Target, an HTH GntR-type domain-containing protein from Actinocatenispora: MEAVPDIEVPKWEQIALDVEKQIRSGAYQPGQRVMSENTIAQAYGVARGTARRAIAGLVEWGMVRVRPRQGVYAAPRESWRKPA

Starting binder, a nanobody numbered sequentially along its chain: QVQLVESGGGSVQAGGSLRLSCAASGKTDNIFFEGWFRQAPGKEREGVAALTYGPGRAYYADSVKGRFTVSLDNAKNTVYLQMNSLKPEDTALYYCAAREIIRGKTGRKIWKDYWGQGTQVTVSA

In silico complex, binder last:
């Protein structure tokens, strides 16, 4: 039985939530480099644009910071959005 | 691995209310969202509402906005669908579904869906 929902949590948000969980669990320490856009796209099996939107969401949530030409890093705990 | 059990279905007159429950059990620590779907006889299955764990963001079909509310009880691993102002058109078998992302052996993420057995909602005119 295959799901065909009209309502869908966007894939970028699902990915961002999974990466947030990894940061909060300690799989990435603050200041540690997290997955790049390309690595996210490959690991989650999504288009590059979806991976880019996921990173943008993580930035908005205070979970990561982007350093141009250096990568994406887990943000300091002080910037993290409050857990639900 | 993960079992979903719906409850709370039944018969009600138009304008009435019902609350559906979806209890998740098993290895639930990787579940990050849960959705409600419905299928009326002779119709395609459609999404009704969904809720992401963590921030608790809710999503609704246009046909139910303002009437249905989805909520989470984290302590019980249970998601509720409060259905108010019910219409005969809401009559359907309601399914709960959940999704997890698990890490495969090669580092690829695997998207895995779980479905409940469904609970009948019948709304009479």
């Amino acid at each position: 039985m295959e799901a065909v929902p009209d309502i869908e949590v966007p894939k970028w948000e699902q990915i961002a939530l999974d990466v947030e969980k990894q940061i909060r669990s300690g799989a990435y320490q603050p200041g540690q480099r997290v997955m790049s856009e390309n690595t996210i796209a490959q690991a989650y099996g999504v288009a590059r644009g979806t991976a880019r939107r996921a990173i943008a969401g993580l930035v908005e949530w205070g979970m990561v910071r982007v350093r141009p030409r250096q990568g994406v890093y887990a943000a300091p705990r002080e910037s993290w959005r409050k857990p639900a | 691995q993960v079992q979903l059990v719906e409850s709370g279905g039944g018969s009600v007159q138009a304008g009435g209310s019902l609350r559906l429950s979806c209890a998740a059990s098993g290895k639930t620590d990787n579940i990050f969202f849960e959705g409600w779907f419905r299928q009326a006889p002779g119709k395609e299955r459609e999404g009704v509402a969904a809720l992401t764990y963590g921030p608790g963001r809710a999503y609704y079909a246009d046909s139910v906005k303002g009437r249905f509310t989805v909520s989470l009880d984290n302590a019980k691993n249970t998601v509720y669908l409060q259905m108010n102002s019910l219409k005969p058109e809401d009559t359907a078998l309601y399914y709960c579904a959940a999704r997890e992302i698990i890490r495969g052996k090669t580092g690829r993420k695997i998207w895995k869906d779980y479905w409940g057995q469904g609970t009948q909602v019948t709304v009479s005119a």

The site spans the target's N-terminal loop, the helix from Lys11 to Arg24, a helical patch around Tyr44 and the C-terminal tail. All three binder CDRs and some framework residues contact it. The structures and outcomes described here are model predictions, and none has been tested experimentally. Every mutation is in the binder, and each mutant is made from and compared with the incumbent, the best design so far.

## Mutant 1

With phenylalanine 32 to leucine and proline 55 to tyrosine, the complex is predicted to bind more tightly than the starting design. In CDR1, Leu32 keeps the contacts with target Gln14 and Leu17 and adds Asp18 and Lys21. In CDR2, Pro55 lay against target Leu17 and Arg81, whereas the longer Tyr55 lines the tail from Arg81 to Pro83 and hydrogen-bonds to Glu20 and Arg24. Either may supply the gain, and both are carried forward.

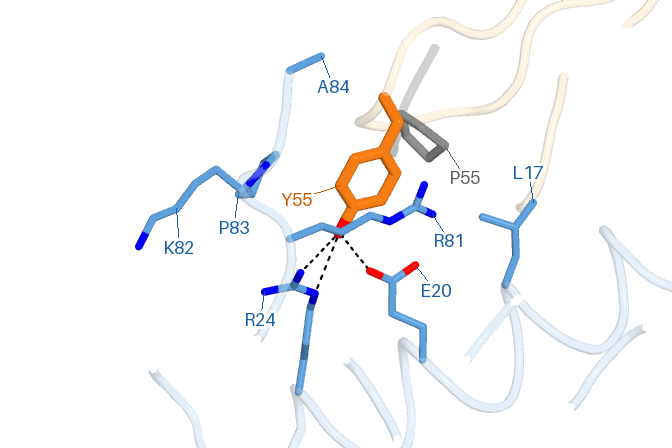
Proline 55 to tyrosine near target Glu20, Arg24 and the tail, with the old side chain gray, the new one orange and target residues blue. The close-ups each come from a single predicted structure, whose polar contacts are dashed; the description keeps to bonds found in a majority of the models.

## Mutant 2

Glycine 54 to tyrosine and tyrosine 59 to arginine, both in CDR2, receive a neutral prediction. Tyr54 gains contact with target Pro83. Arg59 replaces a hydrogen bond to target Glu13 with a salt bridge but loses the ring's contact with Pro10. Gains and losses may cancel, and the incumbent stays.

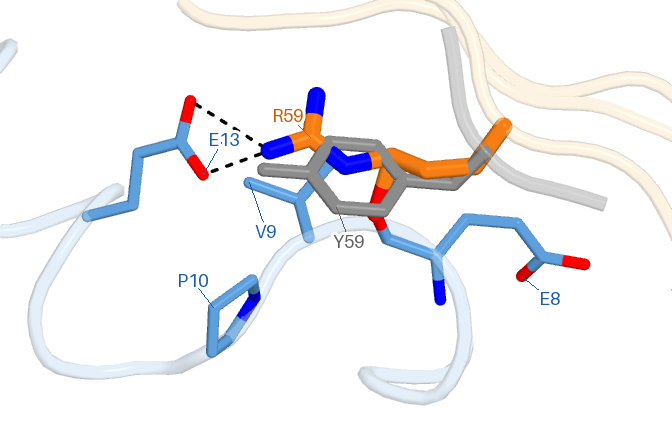
Tyrosine 59 to arginine beside target Glu8, Val9, Pro10 and Glu13.

## Mutant 3

Glycine 54 to serine and aspartate 113 to glycine do not appreciably alter the predicted association. Ser54, like the glycine, only grazes the target's tail, and CDR3 position 113 goes from no stable contact to brushing target Val4. Both appear peripheral, and neither mutation is kept.

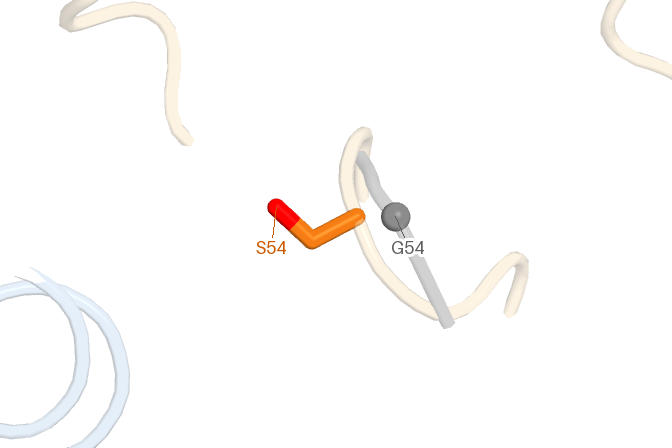
Glycine 54 to serine, with no target residue near enough to draw.

## Mutant 4

The predicted effect of asparagine 30 to aspartate and phenylalanine 33 to isoleucine is favorable. Asn30 made only glancing contact with target Lys21, while the negatively charged Asp30 forms a salt bridge with it. Branched Ile33 retains target Val9 and Gln14 and adds the hydrophobic Ile7. Both CDR1 changes are plausible contributors, and this mutant becomes the incumbent.

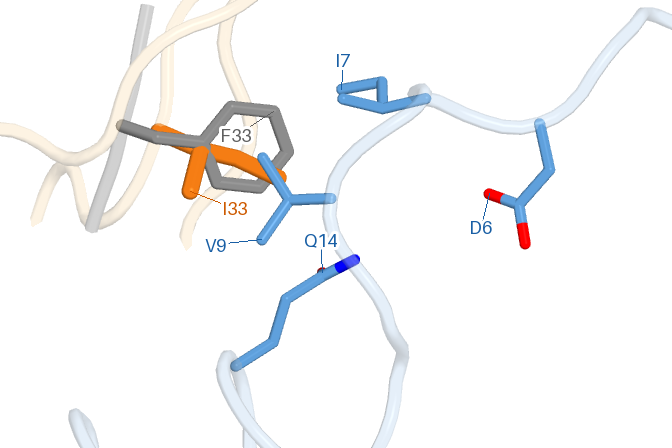
Phenylalanine 33 to isoleucine among target Asp6, Ile7, Val9 and Gln14.

## Mutant 5

With leucine 32 to arginine and arginine 108 to histidine, the interface is predicted to bind far worse. Arg32 gives up target Leu17 and Asp18 and merely skims Lys21, a like charge. In CDR3, position 108 remains marginal to target Gln42 and Ala43. Lost hydrophobic contact at 32 is the likelier cause, and the incumbent stands.

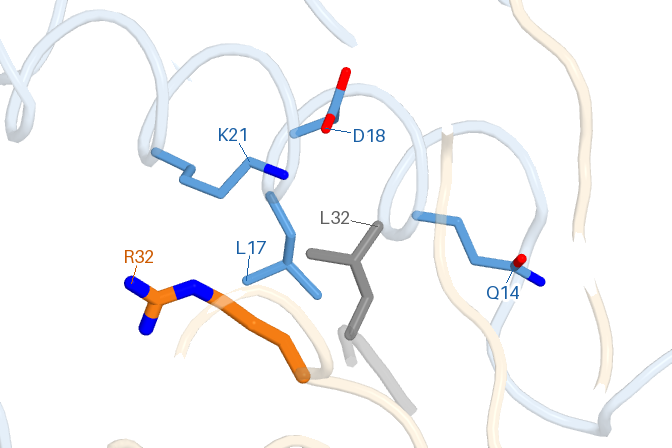
Leucine 32 to arginine near target Gln14, Leu17, Asp18 and Lys21.

## Mutant 6

The variant with glycine 54 to glutamate and tyrosine 59 to leucine is predicted to bind less tightly and is dropped. Glu54 stays at the fringe, near target Ala84. Tyr59 covered target Val9 and Pro10 and hydrogen-bonded to Glu13; the shorter Leu59, lacking a polar tip, contacts only Glu8. That loss probably contributes, though the added charge at 54 may too.

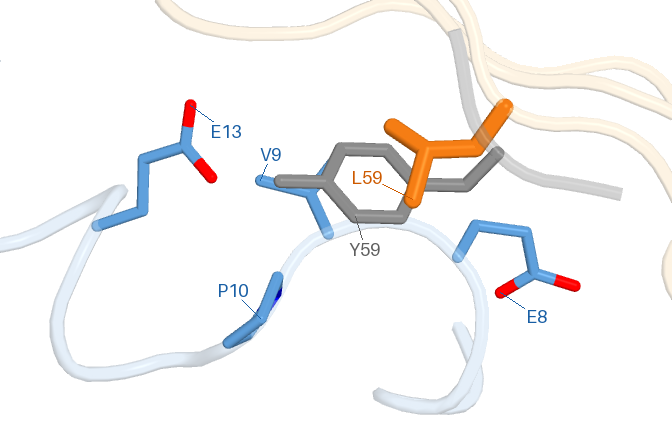
Tyrosine 59 to leucine beside target Glu8, Val9, Pro10 and Glu13.

## Mutant 7

For leucine 32 to tyrosine and lysine 109 to glycine, the predicted effect is strongly unfavorable, and neither is adopted. The complex cannot be modelled reliably, so the new contacts are unknown. Glycine removes a CDR3 side chain that rested on target Ala43 and Tyr44 and may loosen the backbone hydrogen bond to Ala43. Bulk at 32 is a less obvious explanation, since the starting design accommodated phenylalanine.

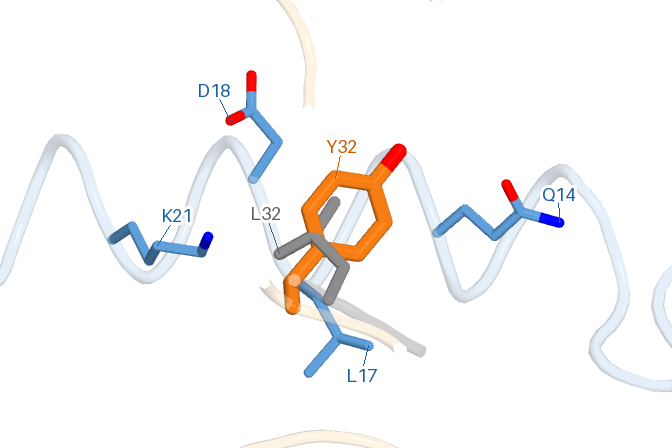
Leucine 32 to tyrosine with target Gln14, Leu17, Asp18 and Lys21.

## Mutant 8

Tyrosine 53 to lysine and aspartate 113 to leucine strengthen the predicted association, giving a new incumbent. CDR2 position 53 has no lasting target contact before or after, and Leu113 only brushes target Ile7. Elsewhere, binder Ala50 gains Ile7 and Ile33 gains Leu17, while Tyr55 loses hydrogen bonds to target Glu20 and Arg81. The mutated residues' own contacts do not explain the gain, which may be indirect.

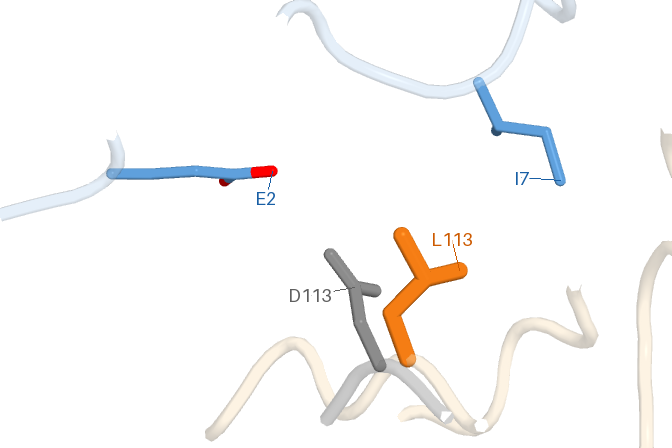
Aspartate 113 to leucine near target Glu2 and Ile7.

## Mutant 9

The predicted effect of tyrosine 59 to lysine and alanine 97 to leucine is highly detrimental. No dependable binding geometry emerges, and the incumbent remains. Lysine removes the ring lying along target Glu8 to Pro10, but arginine was tolerated there in mutant 2. Crowding at CDR3 position 97, where alanine just reached target Ile7, may therefore contribute.

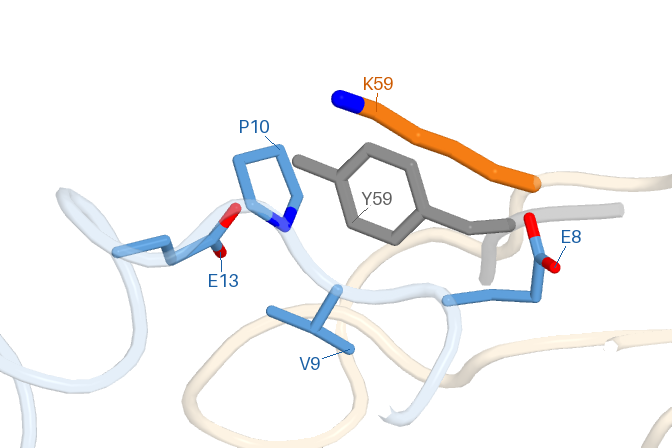
Tyrosine 59 to lysine, overlaid on the earlier design's pose, with target Glu8, Val9, Pro10 and Glu13.

## Mutant 10

With threonine 52 to lysine and isoleucine 101 to tyrosine, the interface is predicted to bind far worse. The binder's placement is uncertain, and both mutations are discarded. Thr52 in CDR2 sat against target Val9 and Leu17, a hydrophobic surface probably ill suited to a long, charged chain. Ile101 in CDR3 fitted among target Gln14, Asp18 and Tyr44, where a ring may lack room.

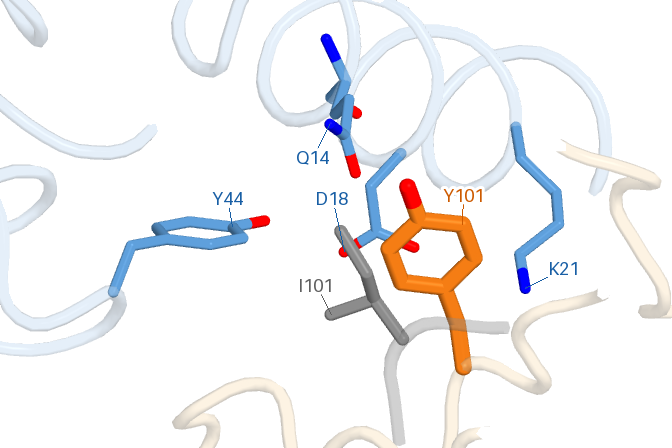
Isoleucine 101 to tyrosine, overlaid on the earlier design's pose, with target Gln14, Asp18, Lys21 and Tyr44.

## Mutant 11

The variant with glycine 54 to alanine and tyrosine 55 to asparagine is predicted to bind about as tightly as the incumbent, which stays. The smaller Asn55 retains only Arg81 of the target's tail, and binder Arg57 loses its salt bridge to target Glu13. A new backbone hydrogen bond from Ala54 to target Ala84 may compensate.

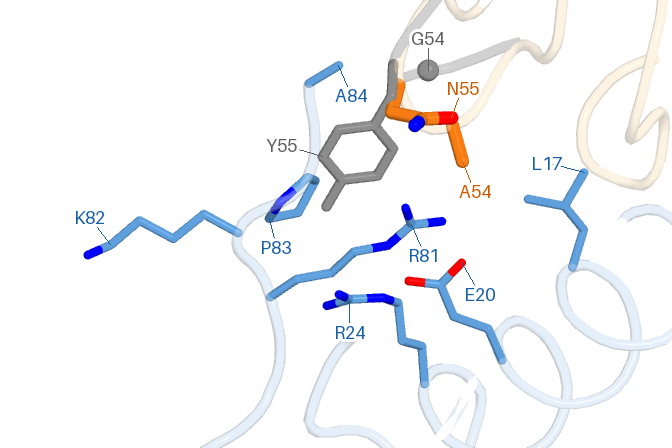
Glycine 54 to alanine and tyrosine 55 to asparagine near target Glu20, Arg24 and Arg81 to Ala84.

## Mutant 12

Tyrosine 55 to aspartate and lysine 109 to arginine receive a strongly unfavorable prediction and are not kept. The binder settles in a different position. Asp55 has no stable target contact, and Arg109 leaves target Ala43 and Tyr44, only grazing Glu8. Since asparagine was tolerated at 55, the negative charge or the change at 109 seems a likelier cause than losing the ring.

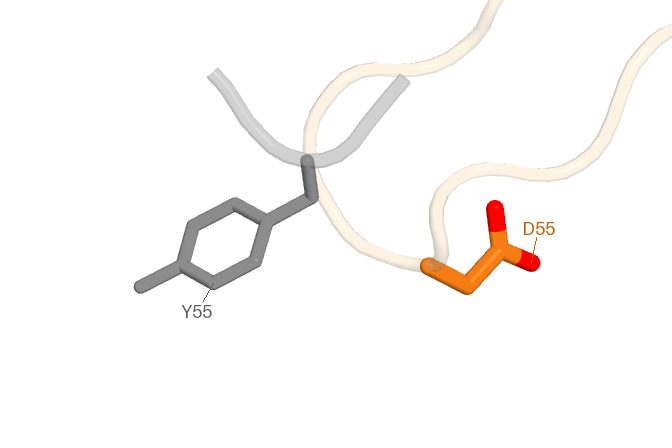
Tyrosine 55 to aspartate, with the old binder overlaid on the new pose and no target residue near enough to draw.

## Mutant 13

Isoleucine 33 to methionine and tyrosine 55 to serine leave the predicted association essentially unchanged, so the incumbent holds. Met33, also hydrophobic, keeps target Ile7, Val9 and Gln14 but loses Leu17. Ser55 leaves the tail and hydrogen-bonds to target Glu13, while binder Gly54 forms a backbone hydrogen bond to target Ala84. Again, new polar contacts may offset the missing ring.

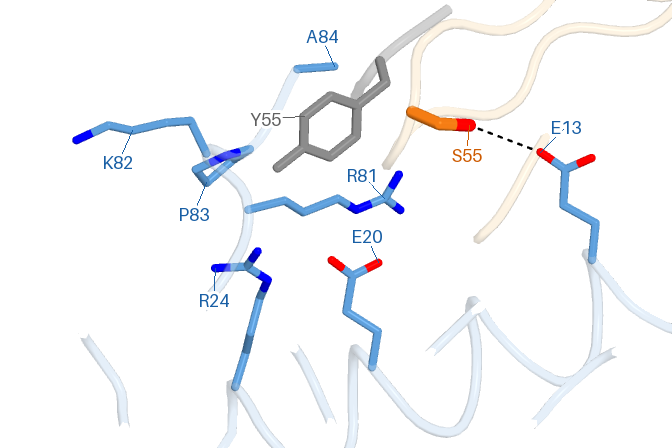
Tyrosine 55 to serine with target Glu13, Glu20, Arg24 and Arg81 to Ala84.

## Mutant 14

The predicted effect of glycine 54 to serine and isoleucine 101 to leucine is highly detrimental, and the mutant is set aside. Ser54 makes a backbone hydrogen bond to target Ala84, and Leu101 keeps Asp18 and Tyr44 but loses Gln14. The binder is displaced, and its Ile33 loses target Ile7 and Leu17. Serine 54 was tolerated in mutant 3, which suggests, without isolating it, a sensitivity to side-chain branching at 101.

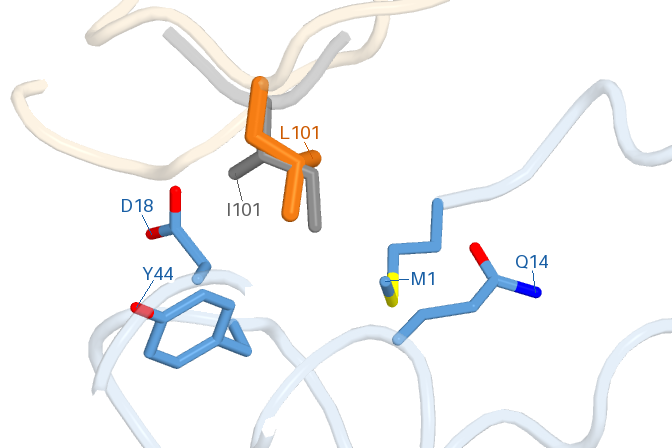
Isoleucine 101 to leucine near target Met1, Gln14, Asp18 and Tyr44.

## Mutant 15

With leucine 32 to asparagine and tyrosine 59 to proline, the interface is predicted to bind far worse. No trustworthy arrangement of the complex results, and the incumbent is retained. Asparagine puts a polar group where leucine met target Leu17. Proline cannot supply tyrosine's hydrogen bond to target Glu13 and may distort the binder's backbone.

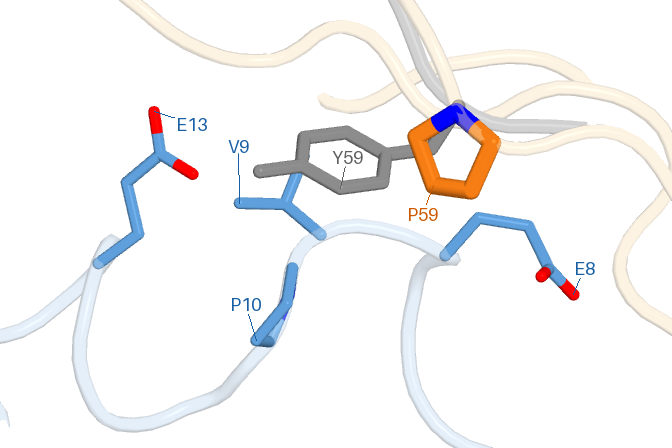
Tyrosine 59 to proline, overlaid on the earlier design's pose, with target Glu8, Val9, Pro10 and Glu13.

## Mutant 16

The variant with alanine 50 to threonine and threonine 52 to serine is predicted to bind far less tightly and is not adopted. Its position on the target is unresolved. In CDR2, threonine adds bulk where Ala50 met target Ile7 and Glu8, while serine removes a methyl group beside target Val9 and Leu17. This region may demand a close fit.

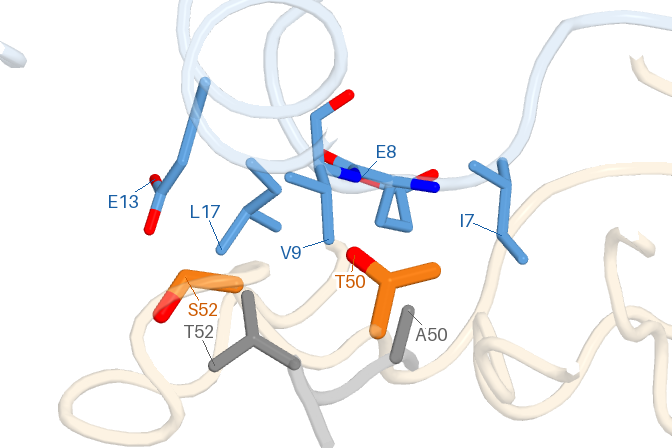
Alanine 50 to threonine and threonine 52 to serine, overlaid on the earlier design's pose, with target Ile7, Glu8, Val9, Glu13 and Leu17.

## The resulting design

The overall best is mutant 8, which carries Asp30, Leu32, Ile33, Lys53, Tyr55 and Leu113. Its interface is modelled with confidence, and it is predicted to bind far better than the starting design.

Its sequence: QVQLVESGGGSVQAGGSLRLSCAASGKTDDILIEGWFRQAPGKEREGVAALTKGYGRAYYADSVKGRFTVSLDNAKNTVYLQMNSLKPEDTALYYCAAREIIRGKTGRKIWKLYWGQGTQVTVSA

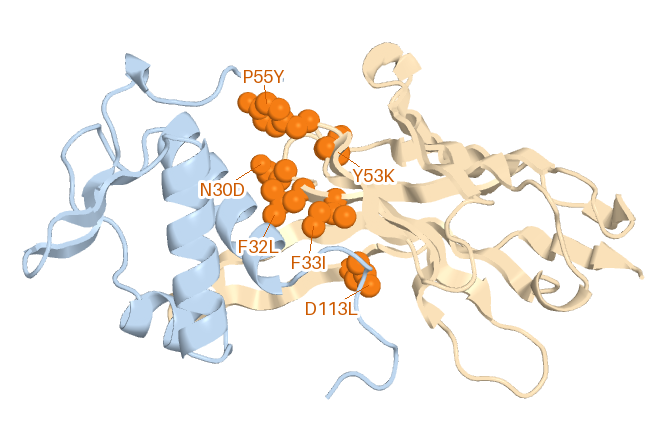
The final complex, with the target pale blue, the binder pale orange and side chains that differ from the start as orange spheres.

## What the target wants

The predictions favor close hydrophobic contact with target Ile7, Val9 and Leu17, supplied by binder Leu32, Ile33 (or methionine), a small Ala50 and Thr52. Around target Tyr44, they favor keeping binder Ile101 and Lys109, alongside the untested Trp111.

Complementary polar groups surround this core: binder Asp30 pairs with target Lys21, Arg57 and Tyr59 with Glu13, and Arg99 with Asp6. Position 59 appears to suit a long hydrogen-bonding residue, tyrosine or possibly arginine. Toward the target's tail there is more latitude, with tyrosine, asparagine or serine tolerated at 55 and several uncharged residues at 54.

Because mutations came in pairs, individual attributions remain inferences. With that limit, the predictions argue against charged or small polar residues at binder positions 32 and 52, added bulk at 50 or 97, acidic residues at 54 or 55, leucine, lysine or proline at 59, and even conservative replacements at 101 or 109.